# Nanobody variants against the zebrafish Vps36 GLUE domain

The binder covers two neighboring features of the GLUE N-terminal domain of vacuolar protein-sorting-associated protein 36 from Danio rerio: a hydrophobic patch of strands edged by arginines, and a loop mixing nonpolar and acidic residues. All structures and binding effects described here are computed and would need testing at the bench.

Target sequence: MDRFMWTNGLLEMNETLVIQQRGVRLYDGEDKAKLDVGGVVLSTHRLLWRDQKNHECCICIPLSQVIFFEEQAAGIGKSAKIVIHLHP

Starting nanobody (VHH): QWQLVESGGGLVQAGGSLRLSCTASGFALIIGKTGWYRQTAGNEREWVAFIDVFGDTEYADSVKGRFTISRDNAKNTVYLQMNSLKPEDTAVYYCATKLRVNSKPNMYWGQGTPVTVSS

Predicted starting complex, target first:
């Protein structure tokens, strides 16, 4: 069962955009599906990620499904990461 | 309460340039997939270009290399820079934004701005 919601990448009219960022790699924490580099949009309602090479691959995480965020600091040869913990 | 207003259309000689503008009120263009369609009499509207929520742009093959879409978030405006215009580009140009309203996809349209390219 996929833990990501696939989406058409659209936001609600009453949403406000908080952050846009390119060049973000998405990982499934169980390492069963490794997603490539894409763009991130954070709004007041959801987080979107879209594969830079396949624009039909767009994932939505509603903020209501997030339990908490965890920051993992950058190390030698490793970028900083944000770990998002979702409801089952 | 929402509105899309196009401007910048007109008459231009082949080989010339025009810049179309689409300004939104009642919502921020950055939250939607916004772009341009064009229509000639008796035909369906033809997609021209989009700029999406991620800032990525796409163009119809017929306009690639000649048209450039951009967005100015501070002015809540999307532009279509049209260069090297051809008589075949003659059409009414419509601004359109796709976004969700009450969790359902909707497409909102402007009233259109006519462009005539004379040979």
């Amino acid at each position: 069962m996929d833990r990501f919601m696939w989406t058409n990448g659209l936001l609600e009219m009453n949403e406000t955009l908080v952050i846009q960022q390119r060049g973000v790699r998405l990982y499934d924490g169980e390492d069963k599906a490794k997603l490539d580099v894409g763009g991130v949009v954070l709004s007041t309602h959801r987080l979107l990620w879209r594969d830079q090479k396949n624009h039909e691959c767009c994932i939505c995480i509603p903020l209501s499904q997030v339990i908490f965020f965890e920051e993992q600091a950058a190390g030698i040869g490793k970028s900083a990461k944000i770990v998002i913990h979702l409801h089952p | 309460q929402w509105q899309l207003v196009e401007s910048g259309g007109g008459l231009v000689q082949a080989g010339g340039s025009l810049r179309l503008s689409c300004t939104a009120s009642g919502f921020a263009l950055i939250i939607g997939k916004t772009g341009w369609y064009r229509q000639t009499a008796g035909n369906e509207r033809e997609w021209v270009a989009f700029i999406d929520v991620f800032g990525d742009t796409e163009y119809a093959d017929s306009v690639k290399g000649r048209f450039t879409i951009s967005r100015d978030n501070a002015k809540n405006t999307v532009y279509l820079q049209m260069n090297s215009l051809k008589p075949e580009d003659t059409a009414v140009y419509y601004c359109a934004t796709k976004l969700r309203v009450n969790s359902k996809p909707n497409m909102y349209w402007g009233q259109g701005t006519p462009v005539t390219v004379s040979s």

Numbering is sequential along each chain, not by an antibody scheme. In the starting model, the binder's CDR2 sets Phe54 on the strands, while its Asp52 and Asp56 pair with target arginines. CDR1 and CDR3 meet the target loop around Leu10 to Met13. Each step edits the current lead, initially this design.

## Step 1: F54E, G55T

The F54E, G55T variant is predicted to bind far less strongly than the current lead. Binder Phe54 had nestled among target strand residues including Val41, Leu48 and Trp49, and binder Gly55 made a backbone hydrogen bond to target Arg22. No reliable pose emerges, plausibly because glutamate brings charge into a hydrophobic site.

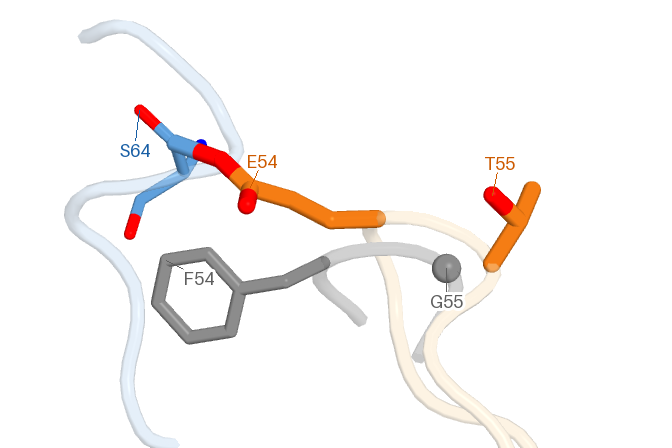
F54E and G55T near target Ser64, with the old binder laid onto the new pose; old side chains are gray, new ones orange and target residues blue. Dashes in these pictures mark polar contacts in a single prediction; the discussion ignores those that don't recur across predictions.

## Step 2: I30A, I31T, K98R, S103G

Introduced together, I30A, I31T, K98R and S103G probably compromise predicted affinity. The binder's two isoleucines had covered target Leu11, Met13 and Leu17, its Lys98 touched target Leu10, and its Ser103 hydrogen-bonded to target Glu12. Reduced nonpolar coverage may matter, but the new pose is too uncertain to tell.

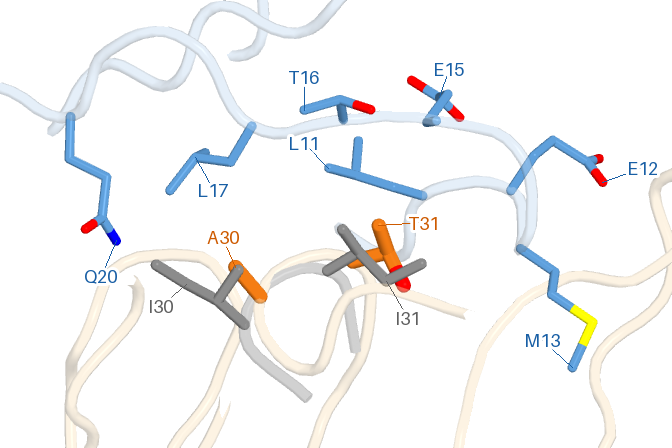
I31T and I30A beside target Leu11, Met13 and Leu17.

## Step 3: F54E, G55Y

With F54E and G55Y, the modelled complex seems far more loosely bound. Glutamate again replaces the ring that covered the target strands, and tyrosine may crowd the spot where glycine met target Arg22. The binder cannot be placed with confidence.

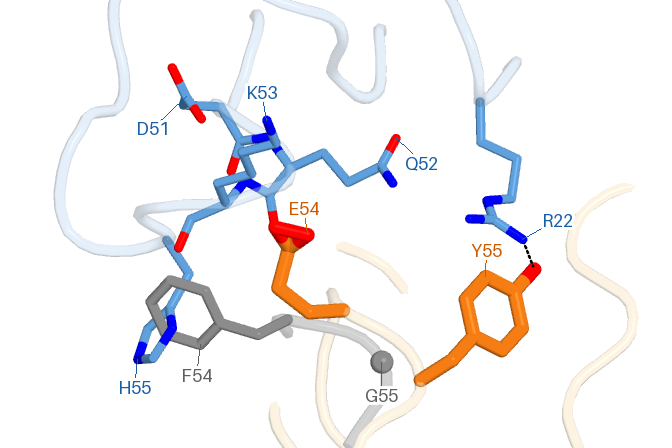
F54E and G55Y near target Arg22, Gln52 and His55, with the old binder laid onto the new pose.

## Step 4: V53Y, D56Q

The predicted outcome of V53Y and D56Q is a large loss of binding. Binder Val53 had fitted against target Leu11 and Val41, while binder Asp56 formed salt bridges with target Arg22 and Arg50. Added bulk or lost charge could contribute, though no dependable pose shows which.

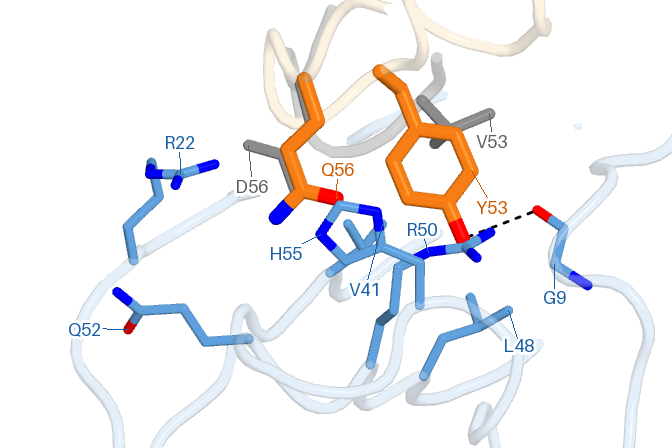
V53Y and D56Q with target Arg22, Val41 and Arg50.

## Step 5: D52A, F54Q

Relative to the current lead, D52A with F54Q reduces predicted binding. Alanine cannot keep binder Asp52's salt bridge to target Arg50, and glutamine lacks the broad nonpolar face that lay on the strands. The model settles on no clear placement.

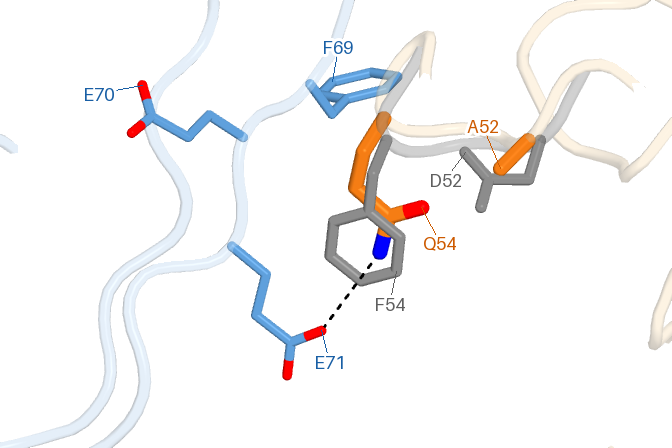
F54Q and D52A near target Phe69, Glu70 and Glu71, with the old binder laid onto the new pose.

## Step 6: F54Q, D56P, R100M, N102H

With F54Q, D56P, R100M and N102H, predicted binding weakens sharply. CDR2 gives up its Phe54 ring and Asp56 charge, while CDR3 changes two residues that had bonded to target Glu12. Both halves of the interface are altered, and the resulting pose is unreliable.

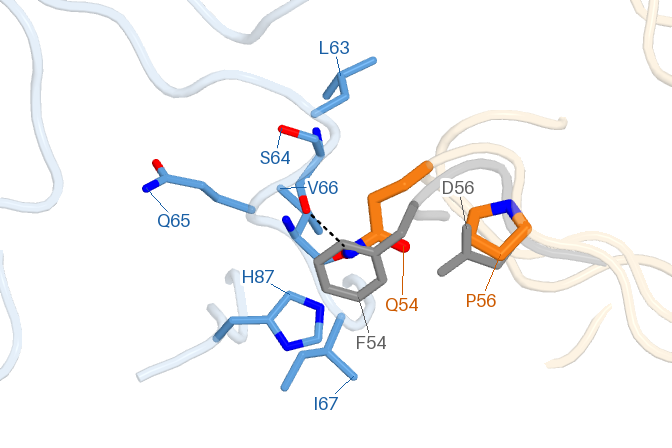
F54Q and D56P near target Leu63 to Ile67 and His87, with the old binder laid onto the new pose.

## Step 7: F27V, F54Q, D56Y, N102Y

The F27V, F54Q, D56Y, N102Y variant is expected to bind much less strongly than the current lead. Binder Phe27 had touched target Met13, and binder Asn102 bonded to target Glu12. The new contacts are uncertain, as in every variant lacking binder Phe54, which suggests that this ring anchors the complex.

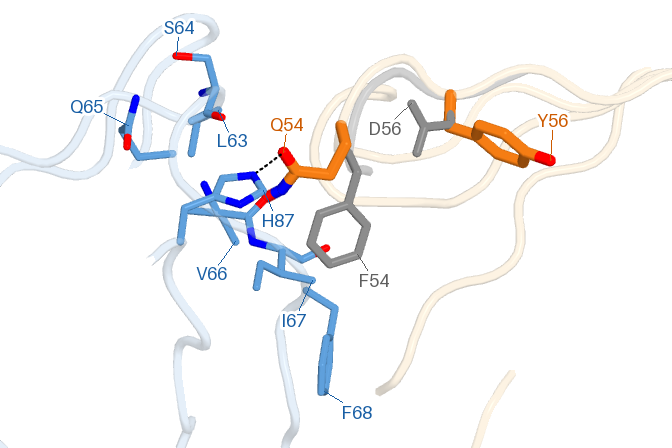
F54Q and D56Y near target Leu63 to Phe68, with the old binder laid onto the new pose.

## Step 8: R100Q, V101I

Introduced into the binder, R100Q and V101I give a greatly improved predicted affinity, and the variant becomes the current lead. Binder Arg100 had a salt bridge to target Glu12 but sat near the target's positive Arg46. Neutral glutamine hydrogen-bonds to target Asn8 and Glu12, plausibly relieving repulsion. Binder Ile101 keeps valine's contact with target Met13, although binder Leu99 and Tyr108 lose theirs. Either edit may contribute.

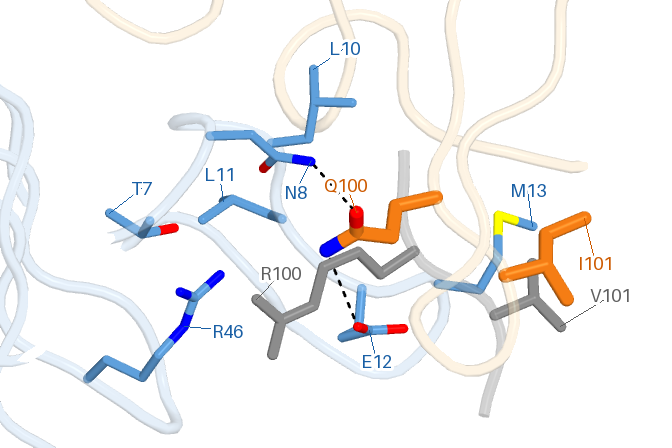
R100Q and V101I with target Asn8, Glu12, Met13 and Arg46.

## Step 9: S103G, P105V

With S103G and P105V, the modelled complex seems about as tightly bound, so neither edit is kept. Binder Gly103 loses serine's side-chain hydrogen bond to target Glu12 but retains the backbone one. Binder Val105 rests on target Leu10, which proline only grazed. The effects may cancel, or both may be small.

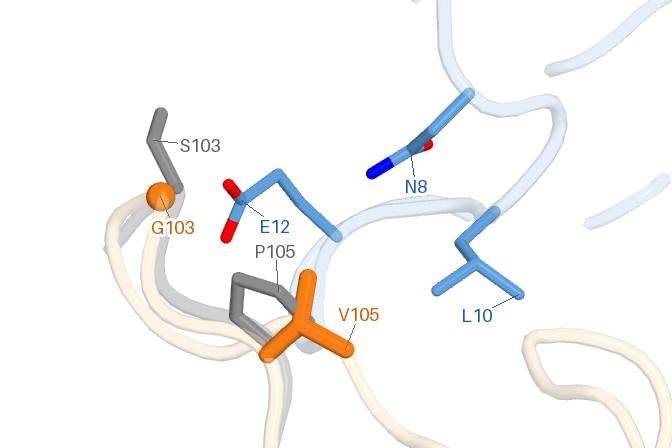
S103G and P105V beside target Asn8, Leu10 and Glu12.

## Step 10: D52E, V53Y, G55D, K98W

The computed result of D52E, V53Y, G55D and K98W is a large loss of binding. Binder Glu52 still pairs with target Arg50, but binder Tyr53 loses valine's contacts with target Leu10 and Leu11, and binder Phe54 leaves target Leu48 and Arg50. The binder's Asp55 and Trp98 scarcely reach target Arg22 and Leu10, respectively. Larger CDR2 side chains may be unseating the ring.

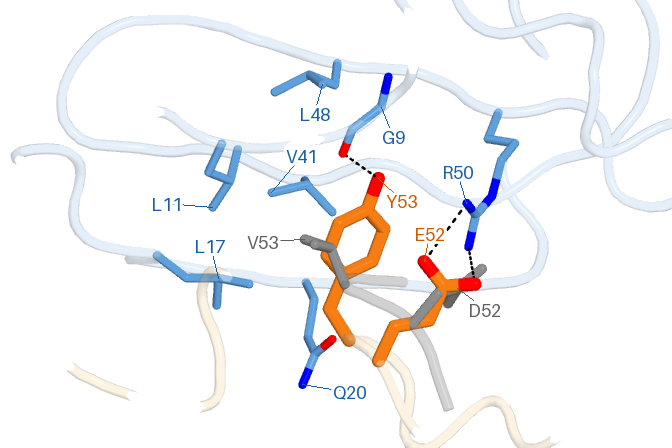
V53Y and D52E with target Gly9, Leu17, Val41 and Arg50.

## Step 11: E58K, N102R

E58K with N102R slightly reduces predicted binding relative to the current lead. Binder position 58 loses a marginal contact with target His55, while binder Arg102 preserves the backbone bond to target Glu12. Elsewhere, binder Leu99 regains target Met13 and binder Phe54 loses target Val40. These shifts offer no clear explanation.

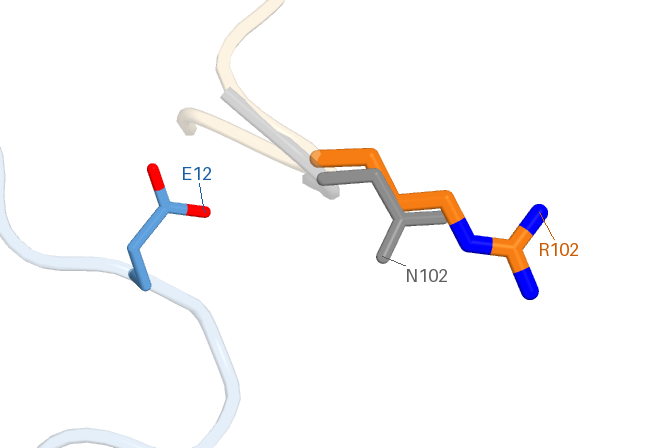
N102R beside target Glu12.

## Step 12: D56N, P105D

With D56N and P105D, computed binding weakens greatly. The binder adopts a different pose, in which neither new residue keeps a steady contact. Asparagine removes the charge that paired with target Arg22 and Arg50, and aspartate may be unwelcome beside the target's nonpolar Leu10.

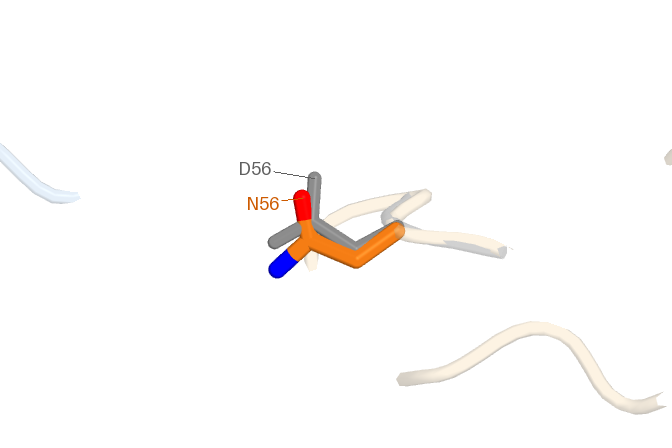
D56N, with the old binder laid onto the new pose and no target residue close enough to draw.

## Step 13: I31S, G32W, K33Y, Q100R

The I31S, G32W, K33Y, Q100R variant is predicted to bind far less strongly than the current lead. Serine removes the bulk that lay against target Leu11 and Met13, two aromatics replace residues that just brushed target Leu10, and arginine returns to binder position 100. Crowding and repulsion are both possible, but there is no trustworthy pose to check.

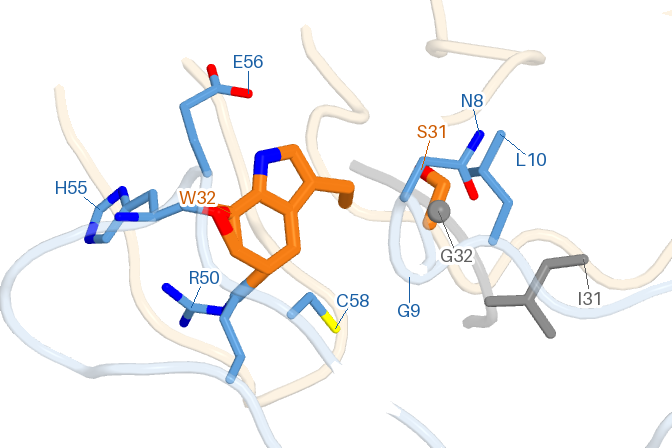
G32W and I31S near target Leu10, Arg50 and His55, with the old binder laid onto the new pose.

## Step 14: G55A, S103G

Together, G55A and S103G give a slightly improved predicted affinity, and both pass into the current lead. Binder Ala55 keeps the backbone hydrogen bond to target Arg22, and binder Gly103 keeps its own to target Glu12 while losing serine's side-chain bond. The contacts do not explain the gain.

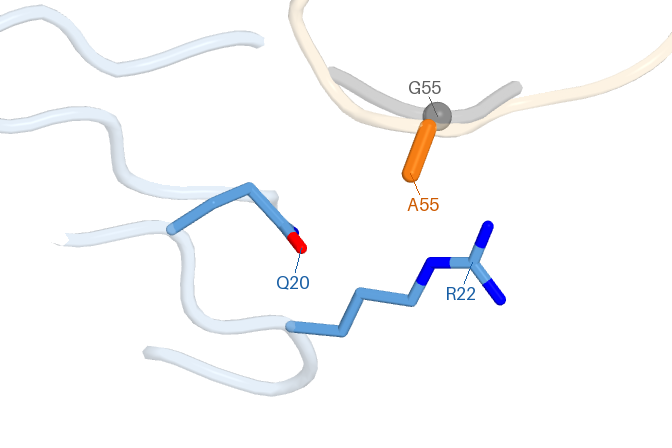
G55A beside target Gln20 and Arg22.

## Step 15: K98R, Q100R, I101Y, N102R

With K98R, Q100R, I101Y and N102R, the modelled complex seems more loosely bound. The binder's Arg98 and Arg102 preserve existing contacts. Its Arg100 makes new hydrogen bonds but again approaches target Arg46, and its Tyr101 gives up isoleucine's contact with target Met13. Binder Ile31 also loses a backbone bond to target Leu11. Repulsion and poorer fit are both plausible causes.

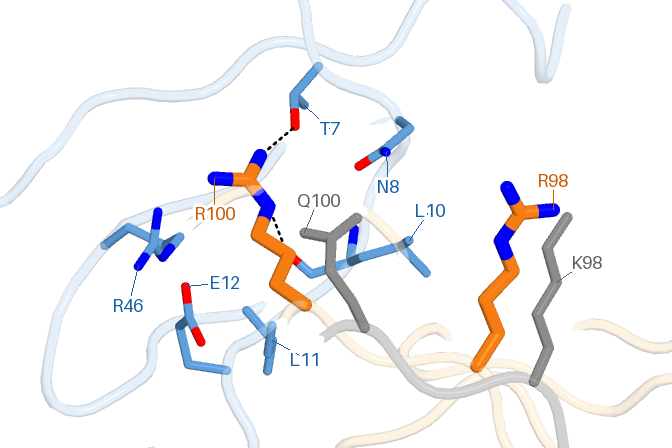
Q100R and K98R with target Thr7, Leu10, Glu12 and Arg46.

## Step 16: I30A, E58K, N102R, P105V

The predicted outcome of I30A, E58K, N102R and P105V is an improvement in binding, and all four join the current lead. Binder Ala30 still touches target Leu17, binder Arg102 still bonds to target Glu12, and binder Lys58 has no steady partner. The binder's Val105 and Val53 now press against target Leu10, and its Gln100 gains a backbone bond to target Met13. A snugger fit around the loop may explain the gain, though each edit has also appeared in a combination that brought none.

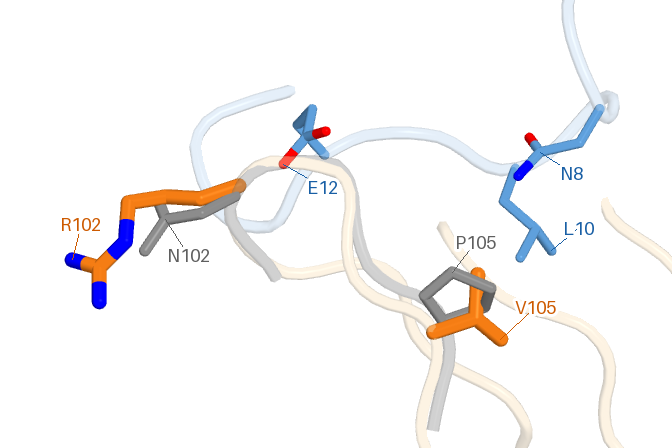
P105V and N102R beside target Asn8, Leu10 and Glu12.

## Step 17: I31N, Q100V

Compared with the current lead, I31N with Q100V reduces expected binding. Binder Asn31 trades contact with target Met13 for hydrogen bonds to the loop's backbone. Binder Val100 loses glutamine's bonds to target Asn8, Glu12 and Met13. The binder's Phe27, Arg102 and Gly103 also lose contacts, suggesting a generally looser hold on the loop.

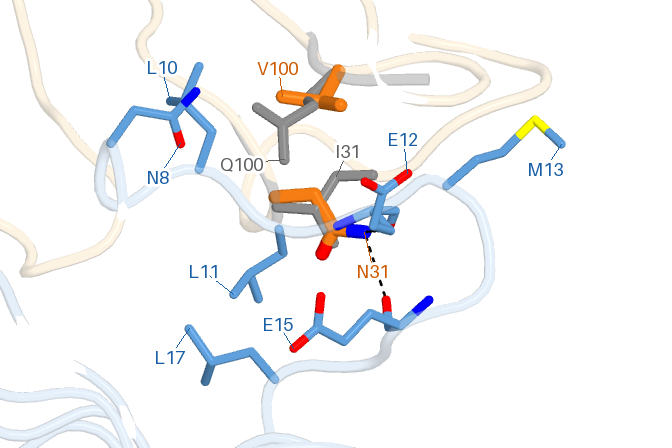
I31N and Q100V with target Asn8, Glu12, Met13 and Glu15.

## Step 18: D52R, D56W

With D52R and D56W, predicted binding falls steeply. Both binder aspartates that paired with target Arg50 are gone, and the incoming arginine would be expected to repel it. No convincing pose remains.

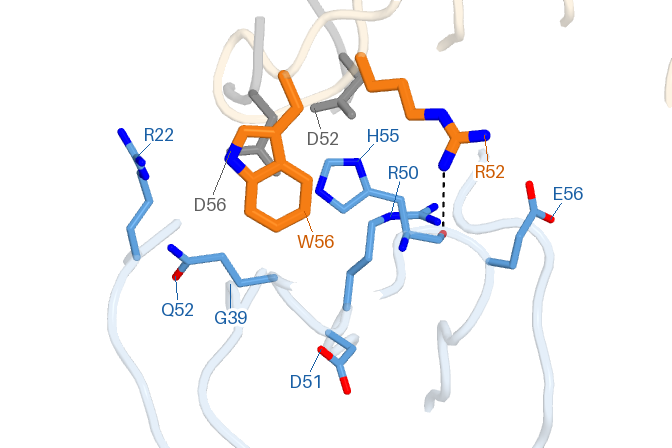
D56W and D52R with target Arg22, Arg50 and His55.

## Step 19: F27V, D56W

The F27V, D56W variant is predicted to bind about as strongly as the current lead, which stays unchanged. Binder Val27 still touches target Met13, though the binder's Trp2 contact and Gln100 backbone bond there are lost. Binder Trp56 lies against target Arg22, Arg50, Gln52 and His55, perhaps making up for the salt bridges with its broad face. This tolerance points to D52R as the likelier problem in step 18.

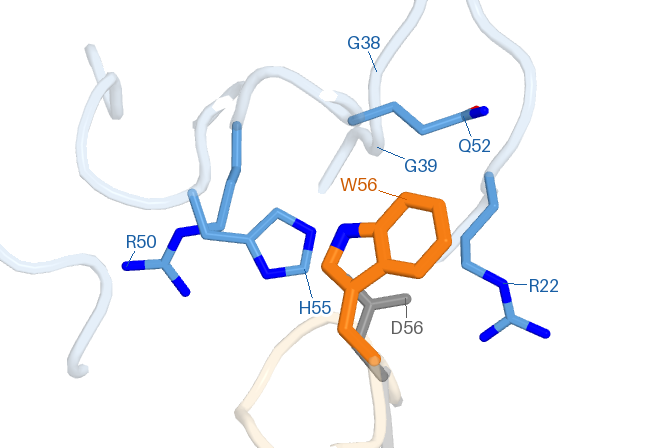
D56W with target Arg22, Arg50, Gln52 and His55.

## The final design

The best design overall comes from step 16 and carries I30A, G55A, E58K, R100Q, V101I, N102R, S103G and P105V. It is predicted to bind far better than the start, with moderate confidence in the modelled interface.

Final sequence: QWQLVESGGGLVQAGGSLRLSCTASGFALAIGKTGWYRQTAGNEREWVAFIDVFADTKYADSVKGRFTISRDNAKNTVYLQMNSLKPEDTAVYYCATKLQIRGKVNMYWGQGTPVTVSS

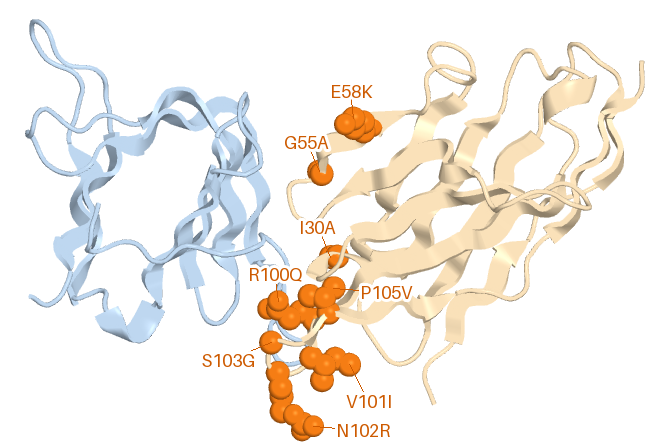
The final complex, with the target pale blue, the binder pale orange and side chains that differ from the start as orange spheres.

## What this target wants from a binder

Because every step combines edits, preferences at single positions are inferences. On the target strands, the predictions favor an aromatic anchor at binder Phe54, flanked by compact Val53 and a small residue at 55, with binder Asp52 facing target Arg50. Binder position 56 can meet the target arginines with either aspartate's charge or tryptophan's flat ring.

Along the target loop, they favor nonpolar side chains at binder positions 31 and 101 against target Met13, and neutral, hydrogen-bonding glutamine at binder position 100. Valine at binder position 105 fits against target Leu10. Binder positions 102 and 103 hold target Glu12 through backbone bonds, so their side chains appear to matter less.

The predictions disfavor polar replacements for binder Phe54 or Ile31, bulky neighbors for that ring, and positive charge near target Arg46 or Arg50.